# A nanobody interface on a DUF5666 protein

The target is a DUF5666 domain-containing protein from Fodinibius. Its site combines an acidic stretch with two hydrophobic patches.

Target sequence: MGRITKLLFVLLIAVTITQCNNINSTPDTDLHFEGEVTYMELEGGFWAVQTDEETYEPTNLPSEFQKDGLEVTVSANIEENMGSIRMVGPIIRIVDIAKR

Starting nanobody: EVQLQASGGGFVQPGGSLRLSCAASGYISKILYMGWFRQAPGKEREFVSAISTRKKDKTYYADSVKGRFTISRDNSKNTVYLQMNSLRAEDTATYYCAPGFSASWGGFPTNPAYWGQGTQVTVSS

Backbone model:
């Protein structure tokens, strides 16, 4: 009797932990990163979000985030069908952005 | 605007050595990579070497120059060097330095406005 009750309790805990771990508010996008909004003074200027390895060019950076040096967390999709005229990094469409 | 200036080219015999310099100025804090390319007459420009400005001592080399060329960066982060040893006739080219902004896009823009003046390296008897 006690072993069966303990087995059922362990199974319930495992299922709960698995379900909690699988319930995540993070958007399901191509990219998730922390970076810095930066103004790139190239070819007439444009806004980018830069990490240590990438300079992302967003198509839709909201005006309240257009501040050189602003630290952000970004969820975004890559715009694979858009060539970058500037050739400085991937073009992205922001899905979620927040100050950090 | 970022401005790059390559120098240190010259005439050298096979087996000799040269050291190239690339000085950067302007808004250099936003450059993620500095790289060397070369172009021989009648040939396409080709990648030689690159160094990350953000990751200490992360370096990249074309297979044709591995073990002979060494890229390094000044601690001030404004100057990059290319030490070229065991030079061969096929290393004869104009050498250019260029800023890089992405690991994902082959590292470097192709627009000539980003490329500085080249420096000629000639390896001949």
């Amino acid at each position: 009797m006690g072993r069966i009750t303990k087995l059922l309790f362990v199974l319930l805990i495992a299922v709960t932990i698995t379900q909690c771990n699988n319930i995540n508010s993070t958007p399901d996008t191509d990219l998730h990163f922390e970076g810095e909004v930066t103004y790139m003074e190239l070819e007439g200027g444009f806004w980018a979000v830069q990490t240590d390895e990438e300079t992302y060019e967003p198509t839709n950076l909201p005006s309240e985030f257009q501040k050189d040096g602003l630290e952000v967390t970004v969820s975004a999709n890559i715009e694979e069908n858009m060539g970058s005229i500037r050739m400085v990094g991937p073009i992205i469409r922001i899905v979620d952005i927040a100050k950090r | 605007e970022v401005q790059l200036q390559a120098s240190g080219g010259g005439f050298v015999q096979p087996g000799g050595s040269l050291r190239l310099s690339c000085a950067a100025s302007g808004y250099i804090s936003k450059i993620l990579y500095m790289g060397w390319f070369r172009q021989a007459p009648g040939k396409e420009r080709e990648f030689v070497s690159a160094i990350s400005t953000r990751k200490k001592d992360k370096t990249y080399y074309a297979d044709s120059v591995k073990g002979r060329f060494t890229i390094s960066r000044d601690n001030s982060k404004n100057t990059v060097y290319l030490q070229m040893n065991s030079l061969r006739a096929e290393d004869t080219a104009t050498y250019y330095c260029a800023p890089g902004f992405s690991a994902s896009w082959g590292g470097f823009p192709t627009n000539p406005a980003y490329w500085g003046q080249g420096t000629q390296v000639t390896v001949s008897s």

Numbering is sequential along each chain. The target's acidic stretch is Asp52–Glu54, and its patches are Met40/Leu42 and Met87–Pro90. Every structure and effect here comes from computational prediction, not measurement. Edits are made to the nanobody, each variant building on the reference, the best design so far.

## CDR3 and its neighbours

Suppose someone swaps in Y33L/F101G/A103T/Y114F. Tyr33 grazes target Glu53, and Ala103 hydrogen-bonds to target Glu53 and Glu54. Phe101 packs against target Met40, Leu42 and Val88, and Tyr114 against target Leu42 and Glu43. Is that an upgrade?

No, a large predicted downgrade, with no reliable pose. Glycine removes Phe101's hydrophobic bulk, a plausible cause among several.

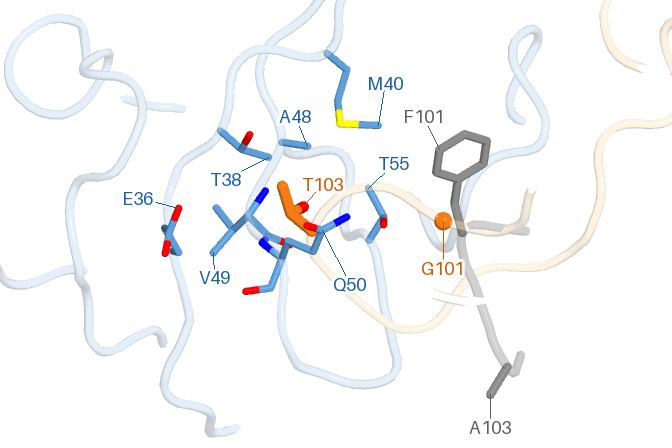
F101G/A103T overlaid on the reference pose near target Met40 and Thr55, with old side chains gray, new ones orange and target residues blue. Only one of the repeated predictions is pictured each time, with dashes for its possible hydrogen bonds; only those that persist from model to model count as bonds in the text.

What does S104N/G107L do to affinity, given that Ser104 hydrogen-bonds to target Glu54 and Gly107 has no steady contact?

It raises predicted affinity, and this becomes the reference. Asn104 only brushes target Glu54, but Leu107 covers target Met87, Val88 and Gly89, and Tyr33 bonds to target Glu53's backbone. The added hydrophobic contact probably helps.

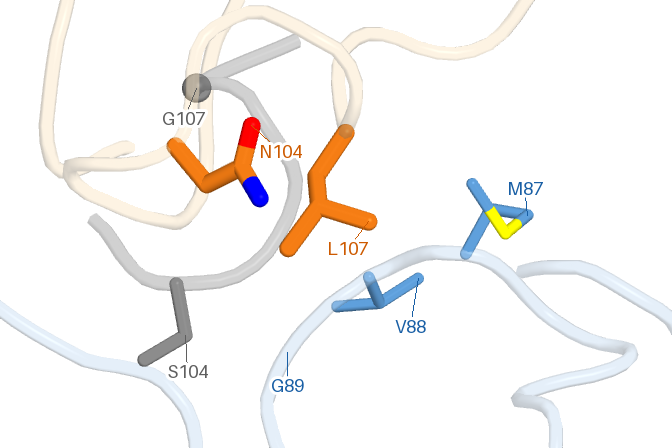
S104N/G107L near target Met87, Val88 and Gly89, with the old binder overlaid on the new pose.

## CDR1 and the hydrophobic contacts

Leu32 lies against target Gln50 and Asp52–Glu54, and Tyr114 against target Leu42. Is L32M/Y114L a tighter or a looser binder?

Much looser, by prediction. Met32 loses target Gln50, Leu114 merely grazes target Glu43, and Arg54's salt bridge to target Asp52 disappears. Both replacements seem to fit less well.

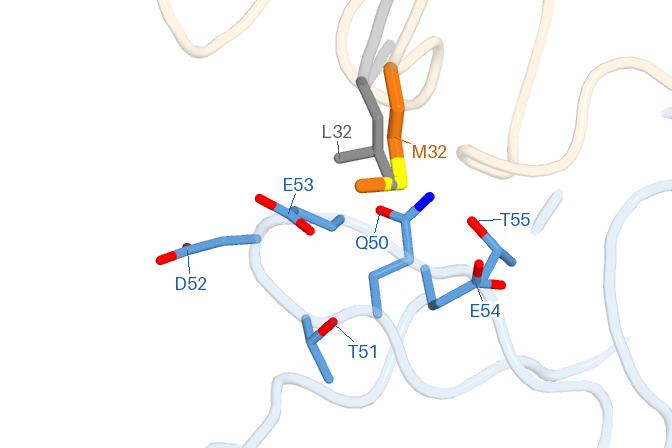
L32M beside target Gln50 and Asp52–Glu54.

Would S29H/F101N/A103N/Y114N be an upgrade? Ser29 has no steady contact, Ala103's backbone bonds to target Glu54, and Phe101 and Tyr114 share target Leu42.

No, the model predicts a steep downgrade and cannot place the binder confidently. Small, polar asparagines probably cover the hydrophobic patch poorly.

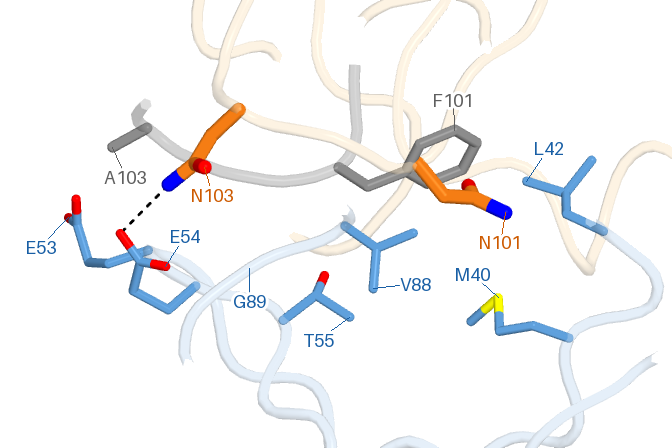
F101N/A103N near target Met40, Leu42 and Glu54.

How does L32H/S102V/N104V/L107V affect affinity? Leu32 lines the target's acidic stretch, Ser102 bonds to target Glu54, Asn104 brushes it, and Leu107 covers target Met87–Gly89.

Predicted affinity falls, and the pose changes. His32 has no steady contact, Val104 meets target Thr59, and Val102 and Val107 reach target Met82. Losing several original contacts together may explain the move.

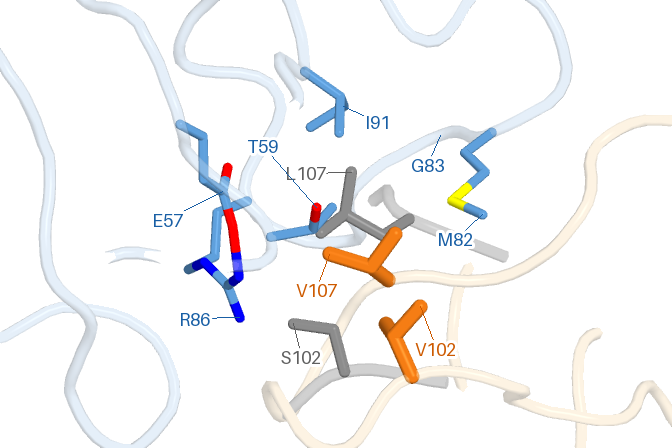
S102V/L107V near target Thr59 and Met82, with the old binder overlaid on the new pose.

Is Y33G/R54K/W105A tighter or looser? Tyr33 holds target Glu53, Arg54 pairs with target Asp52, and Trp105 has no steady contact in the reference.

Far looser in the model. Gly33 and Ala105 make no steady contact, and Lys54 only grazes target Asp52. New CDR3 contacts with target Ile85 and Arg86 apparently cannot offset the weakened hold on the acidic stretch.

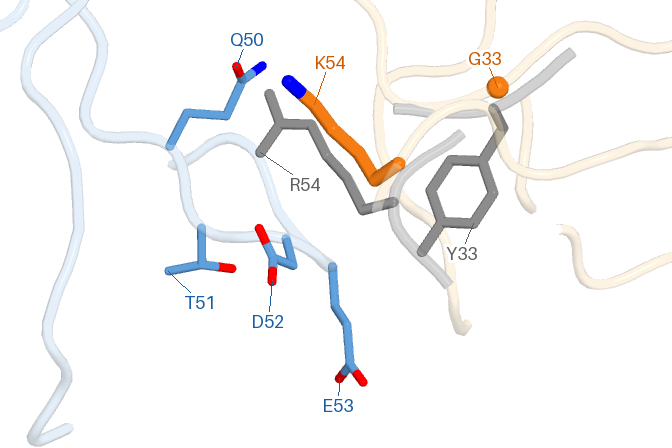
Y33G/R54K beside target Asp52 and Glu53.

Suppose F101L/Y114W goes in, where Phe101 packs against target Met40, Leu42 and Val88, and Tyr114 against target Leu42. Is that an upgrade?

No, a predicted downgrade. Leu101 keeps those partners and the backbone bonds to target Thr55, while Trp114 still meets target Leu42. The contacts do not explain the loss.

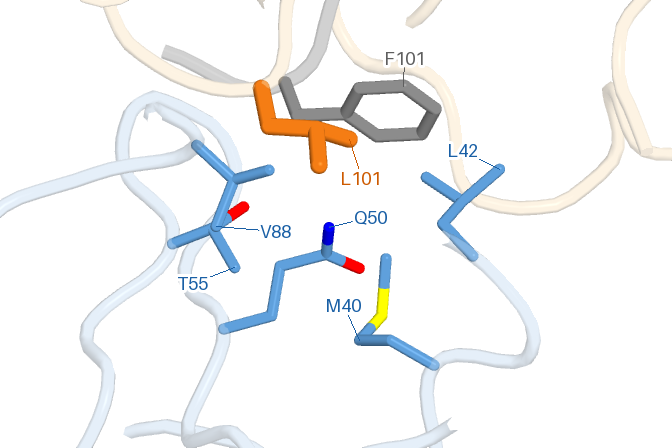
F101L among target Met40, Leu42, Thr55 and Val88.

## The acidic stretch and its surroundings

Arg54 and Lys55 form salt bridges with target Asp52 and Glu53, Asn104 brushes target Glu54, and Tyr114 touches target Leu42. What does R54S/K55N/N104R/Y114K do to affinity?

It sharply reduces predicted affinity, leaving no dependable pose. Positive charges added elsewhere apparently cannot replace the two in CDR2, though losing Tyr114 may also matter.

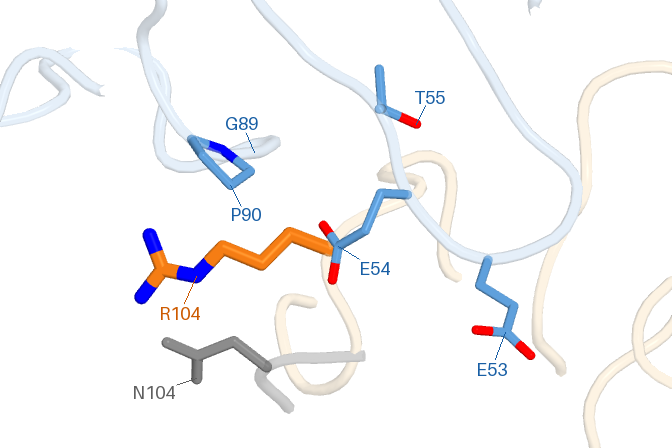
N104R overlaid on the reference pose near target Glu53 and Glu54.

Is L32S/F101H/A103Y tighter or looser? Leu32 lines the target's acidic stretch, Phe101 covers target Met40 and Leu42, and Ala103 bonds to target Glu54.

Much looser, the model predicts, with placement uncertain. Serine and histidine are more polar than the residues they replace, which likely weakens packing.

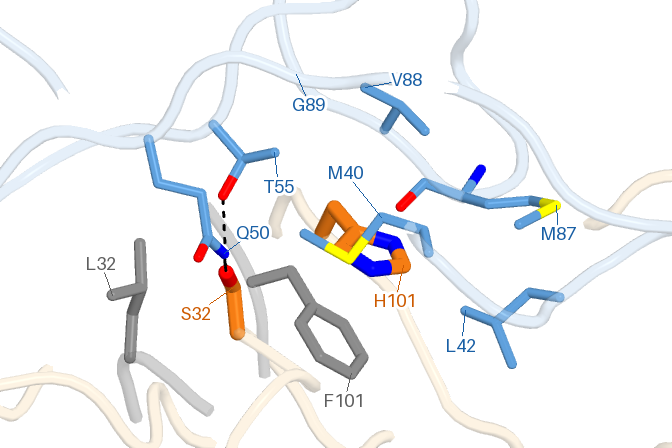
L32S/F101H near target Met40, Leu42 and Gln50.

Would K55R/N104S/L107Y/A113D be an upgrade? Lys55 pairs with target Glu53, Asn104 grazes target Glu54, Leu107 covers target Met87–Gly89, and Ala113 has no steady contact.

No, a major predicted downgrade, without a trustworthy pose. Ser104 simply restores the starting residue, so suspicion falls more on the other edits.

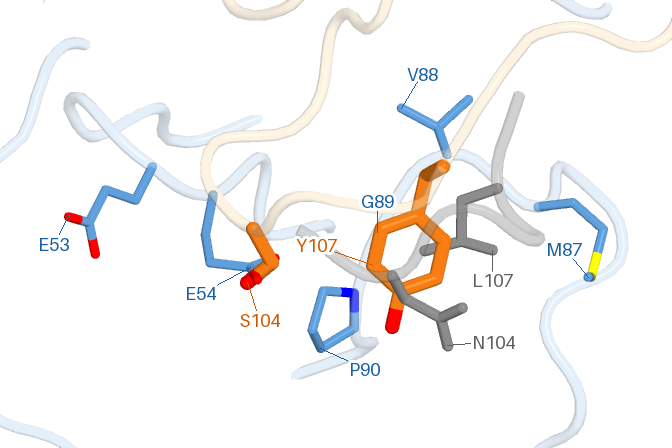
N104S/L107Y overlaid on the reference pose near target Glu54 and Met87–Pro90.

What happens to affinity with L32Y/F101Y, when Leu32 rests against target Gln50 and Asp52–Glu54, and Phe101 against target Met40, Leu42 and Val88?

Predicted affinity drops heavily, and no convincing pose emerges. A bulky ring at 32 or an added hydroxyl at 101 may fit poorly.

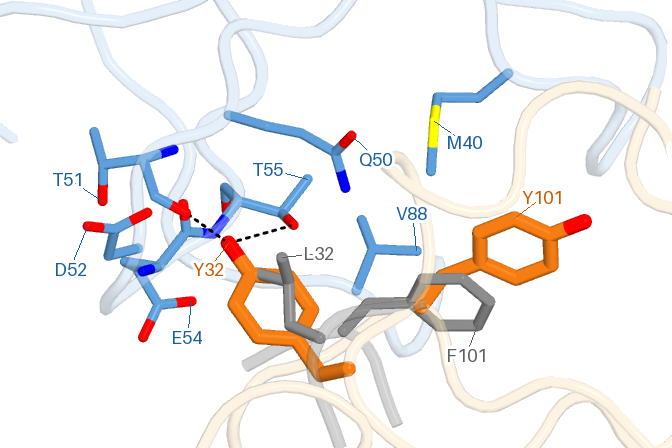
L32Y/F101Y near target Met40, Gln50 and Asp52.

Is L32K/Y33N/L107V/Y114R tighter or looser? Leu32 and Tyr33 both touch target Glu53, Leu107 covers target Met87–Gly89, and Tyr114 meets target Leu42.

Far looser by prediction, with no settled pose. Even on an acidic target, extra positive charge seems a poor trade for packing.

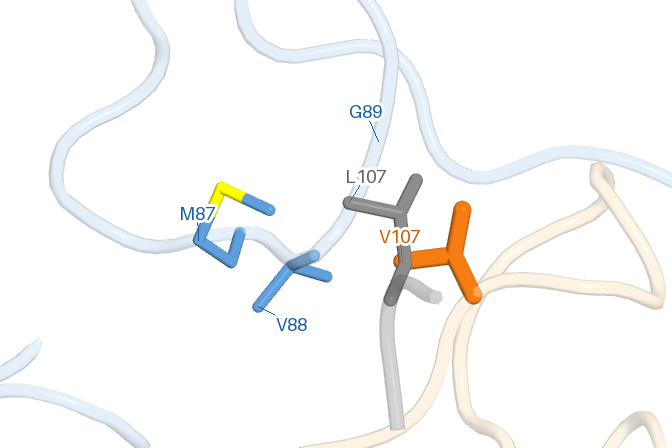
L107V overlaid on the reference pose near target Met87, Val88 and Gly89.

Suppose someone tries I31F/R54K/K55R. Ile31 has no steady contact, while Arg54 and Lys55 pair with target Asp52 and Glu53. Is that an upgrade?

No, a large computed downgrade. Phe31 grazes target Gln50 and Arg55 keeps its salt bridge, but Lys54 forms none, and Tyr33 loses target Glu53. Arginine's reach and broad charged tip may matter at 54.

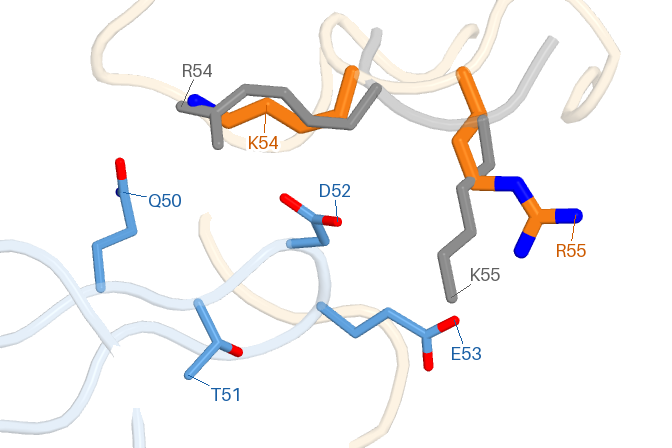
R54K/K55R beside target Asp52 and Glu53.

## The flanks of CDR3 and CDR1

What does G100L/A103K/G106I/P112E do to affinity? Ala103's backbone bonds to target Glu54, Gly106 grazes target Met87, and Gly100 and Pro112 have no steady contact.

Predicted affinity rises, making this the reference. Lys103 forms a salt bridge and a backbone bond with target Glu53. Phe108 gains target Val88–Pro90, while Leu107 loses target Met87. The other new residues make no steady contact but may reshape the loop, so credit cannot be assigned.

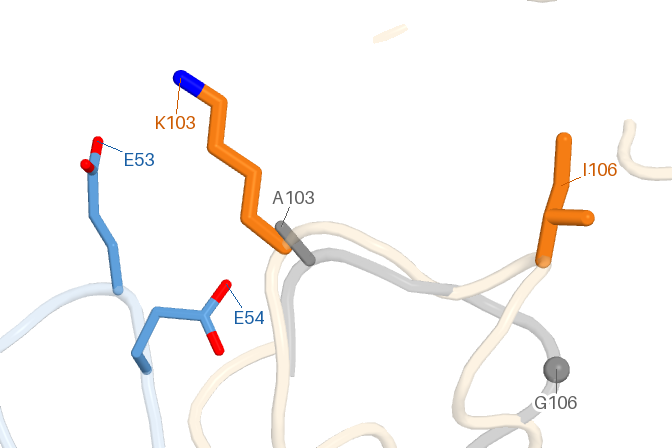
A103K/G106I near target Glu53 and Glu54.

Is Y27I/L32S/K103Y/F108Q tighter or looser? Tyr27 packs against target Met40–Leu42 and bonds to the nearby backbone. Leu32 and Lys103 engage the target's acidic stretch, and Phe108 covers target Met87–Pro90.

Much looser in the model, with no reliable placement. Giving up hydrophobic packing and a charge pair together is a likely cause.

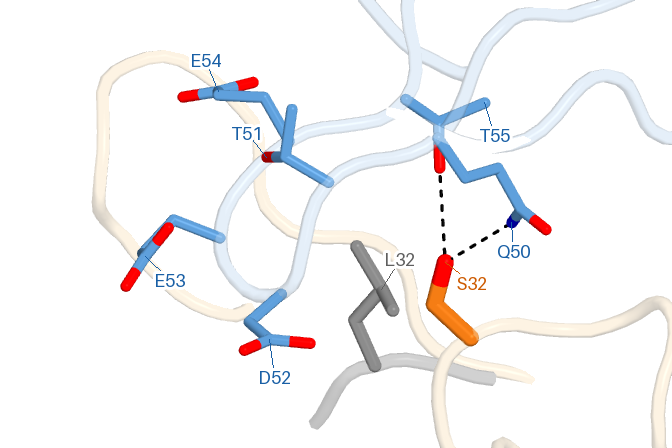
L32S beside target Gln50 and Asp52–Glu54.

Would Y27M/I28T/A113D be an upgrade? Tyr27 packs against target Met40–Leu42 and bonds to the backbone of target Tyr39 and Glu41. Ile28 and Ala113 have no steady contact.

Yes, a predicted upgrade, and the new reference. Met27 keeps the packing without those bonds, while Thr28 and Asp113 make no steady contact. Tyr114 gains a bond to target Glu43's backbone, but other contacts are lost, so the reason is unclear.

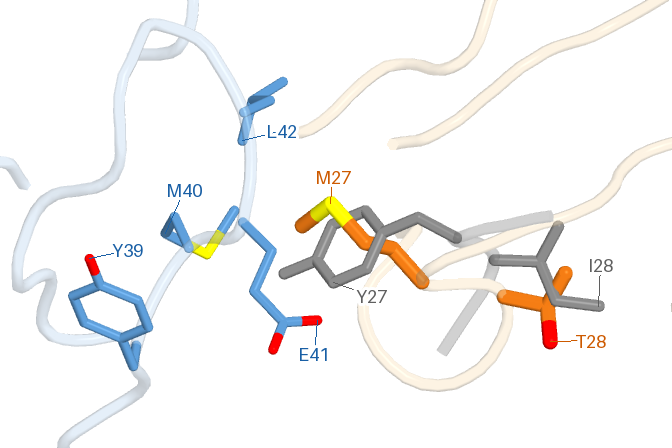
Y27M/I28T near target Tyr39–Leu42.

How does F101Y/K103H/T110M/Y114M affect affinity? Phe101 and Tyr114 share target Leu42, with Tyr114 also bonding to target Glu43. Lys103 and Thr110 make backbone bonds with target Glu53 and Met87, respectively.

It greatly reduces predicted affinity, and the pose is uncertain. Both variants carrying Tyr101 lose a reliable pose, hinting at an unwelcome hydroxyl, though neither isolates it.

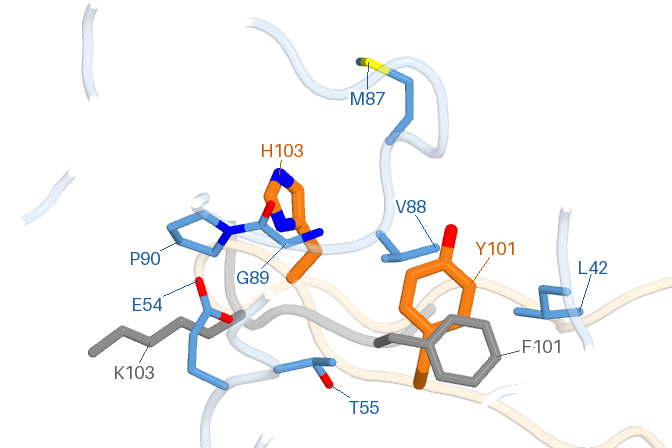
F101Y/K103H near target Leu42, Glu54 and Val88.

## The whole interface

The best design carries Y27M/I28T/G100L/A103K/S104N/G106I/G107L/P112E/A113D. It has a confidently modelled interface and is predicted to bind far better than the start.

Final nanobody: EVQLQASGGGFVQPGGSLRLSCAASGMTSKILYMGWFRQAPGKEREFVSAISTRKKDKTYYADSVKGRFTISRDNSKNTVYLQMNSLRAEDTATYYCAPLFSKNWILFPTNEDYWGQGTQVTVSS

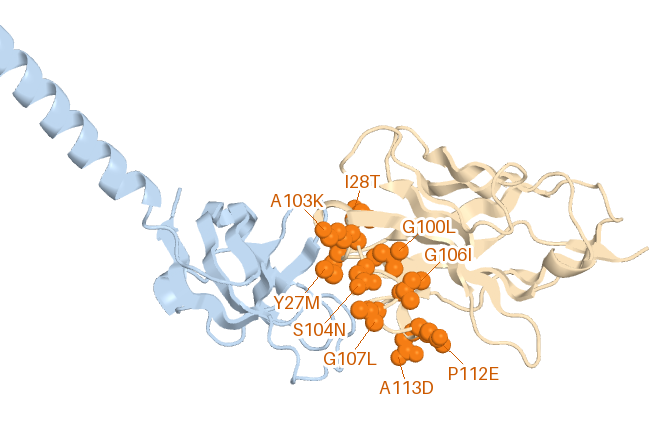
The final complex, with the target pale blue, the binder pale orange and side chains differing from the start as orange spheres.

What does this target want from a binder? The predictions favor hydrophobic cover for both patches. The binder's Met27, Phe101 and Tyr114 surround target Leu42, while its Phe108 and Pro109 meet the patch at target Met87. Backbone bonds from Phe101, Lys103 and Thr110 fasten CDR3 to the target.

Along the target's acidic stretch, they favor Leu32 and Tyr33 for packing, Ser102 for hydrogen bonding, and well-placed positive side chains: Arg54, Lys55 and Lys103. The binder's Lys30, never edited, pairs with target Asp68.

They disfavor polar replacements for Phe101, lysine at 54, and any tested replacement of Leu32, Tyr33 or Tyr114. Because edits always come in groups, these preferences remain inferences.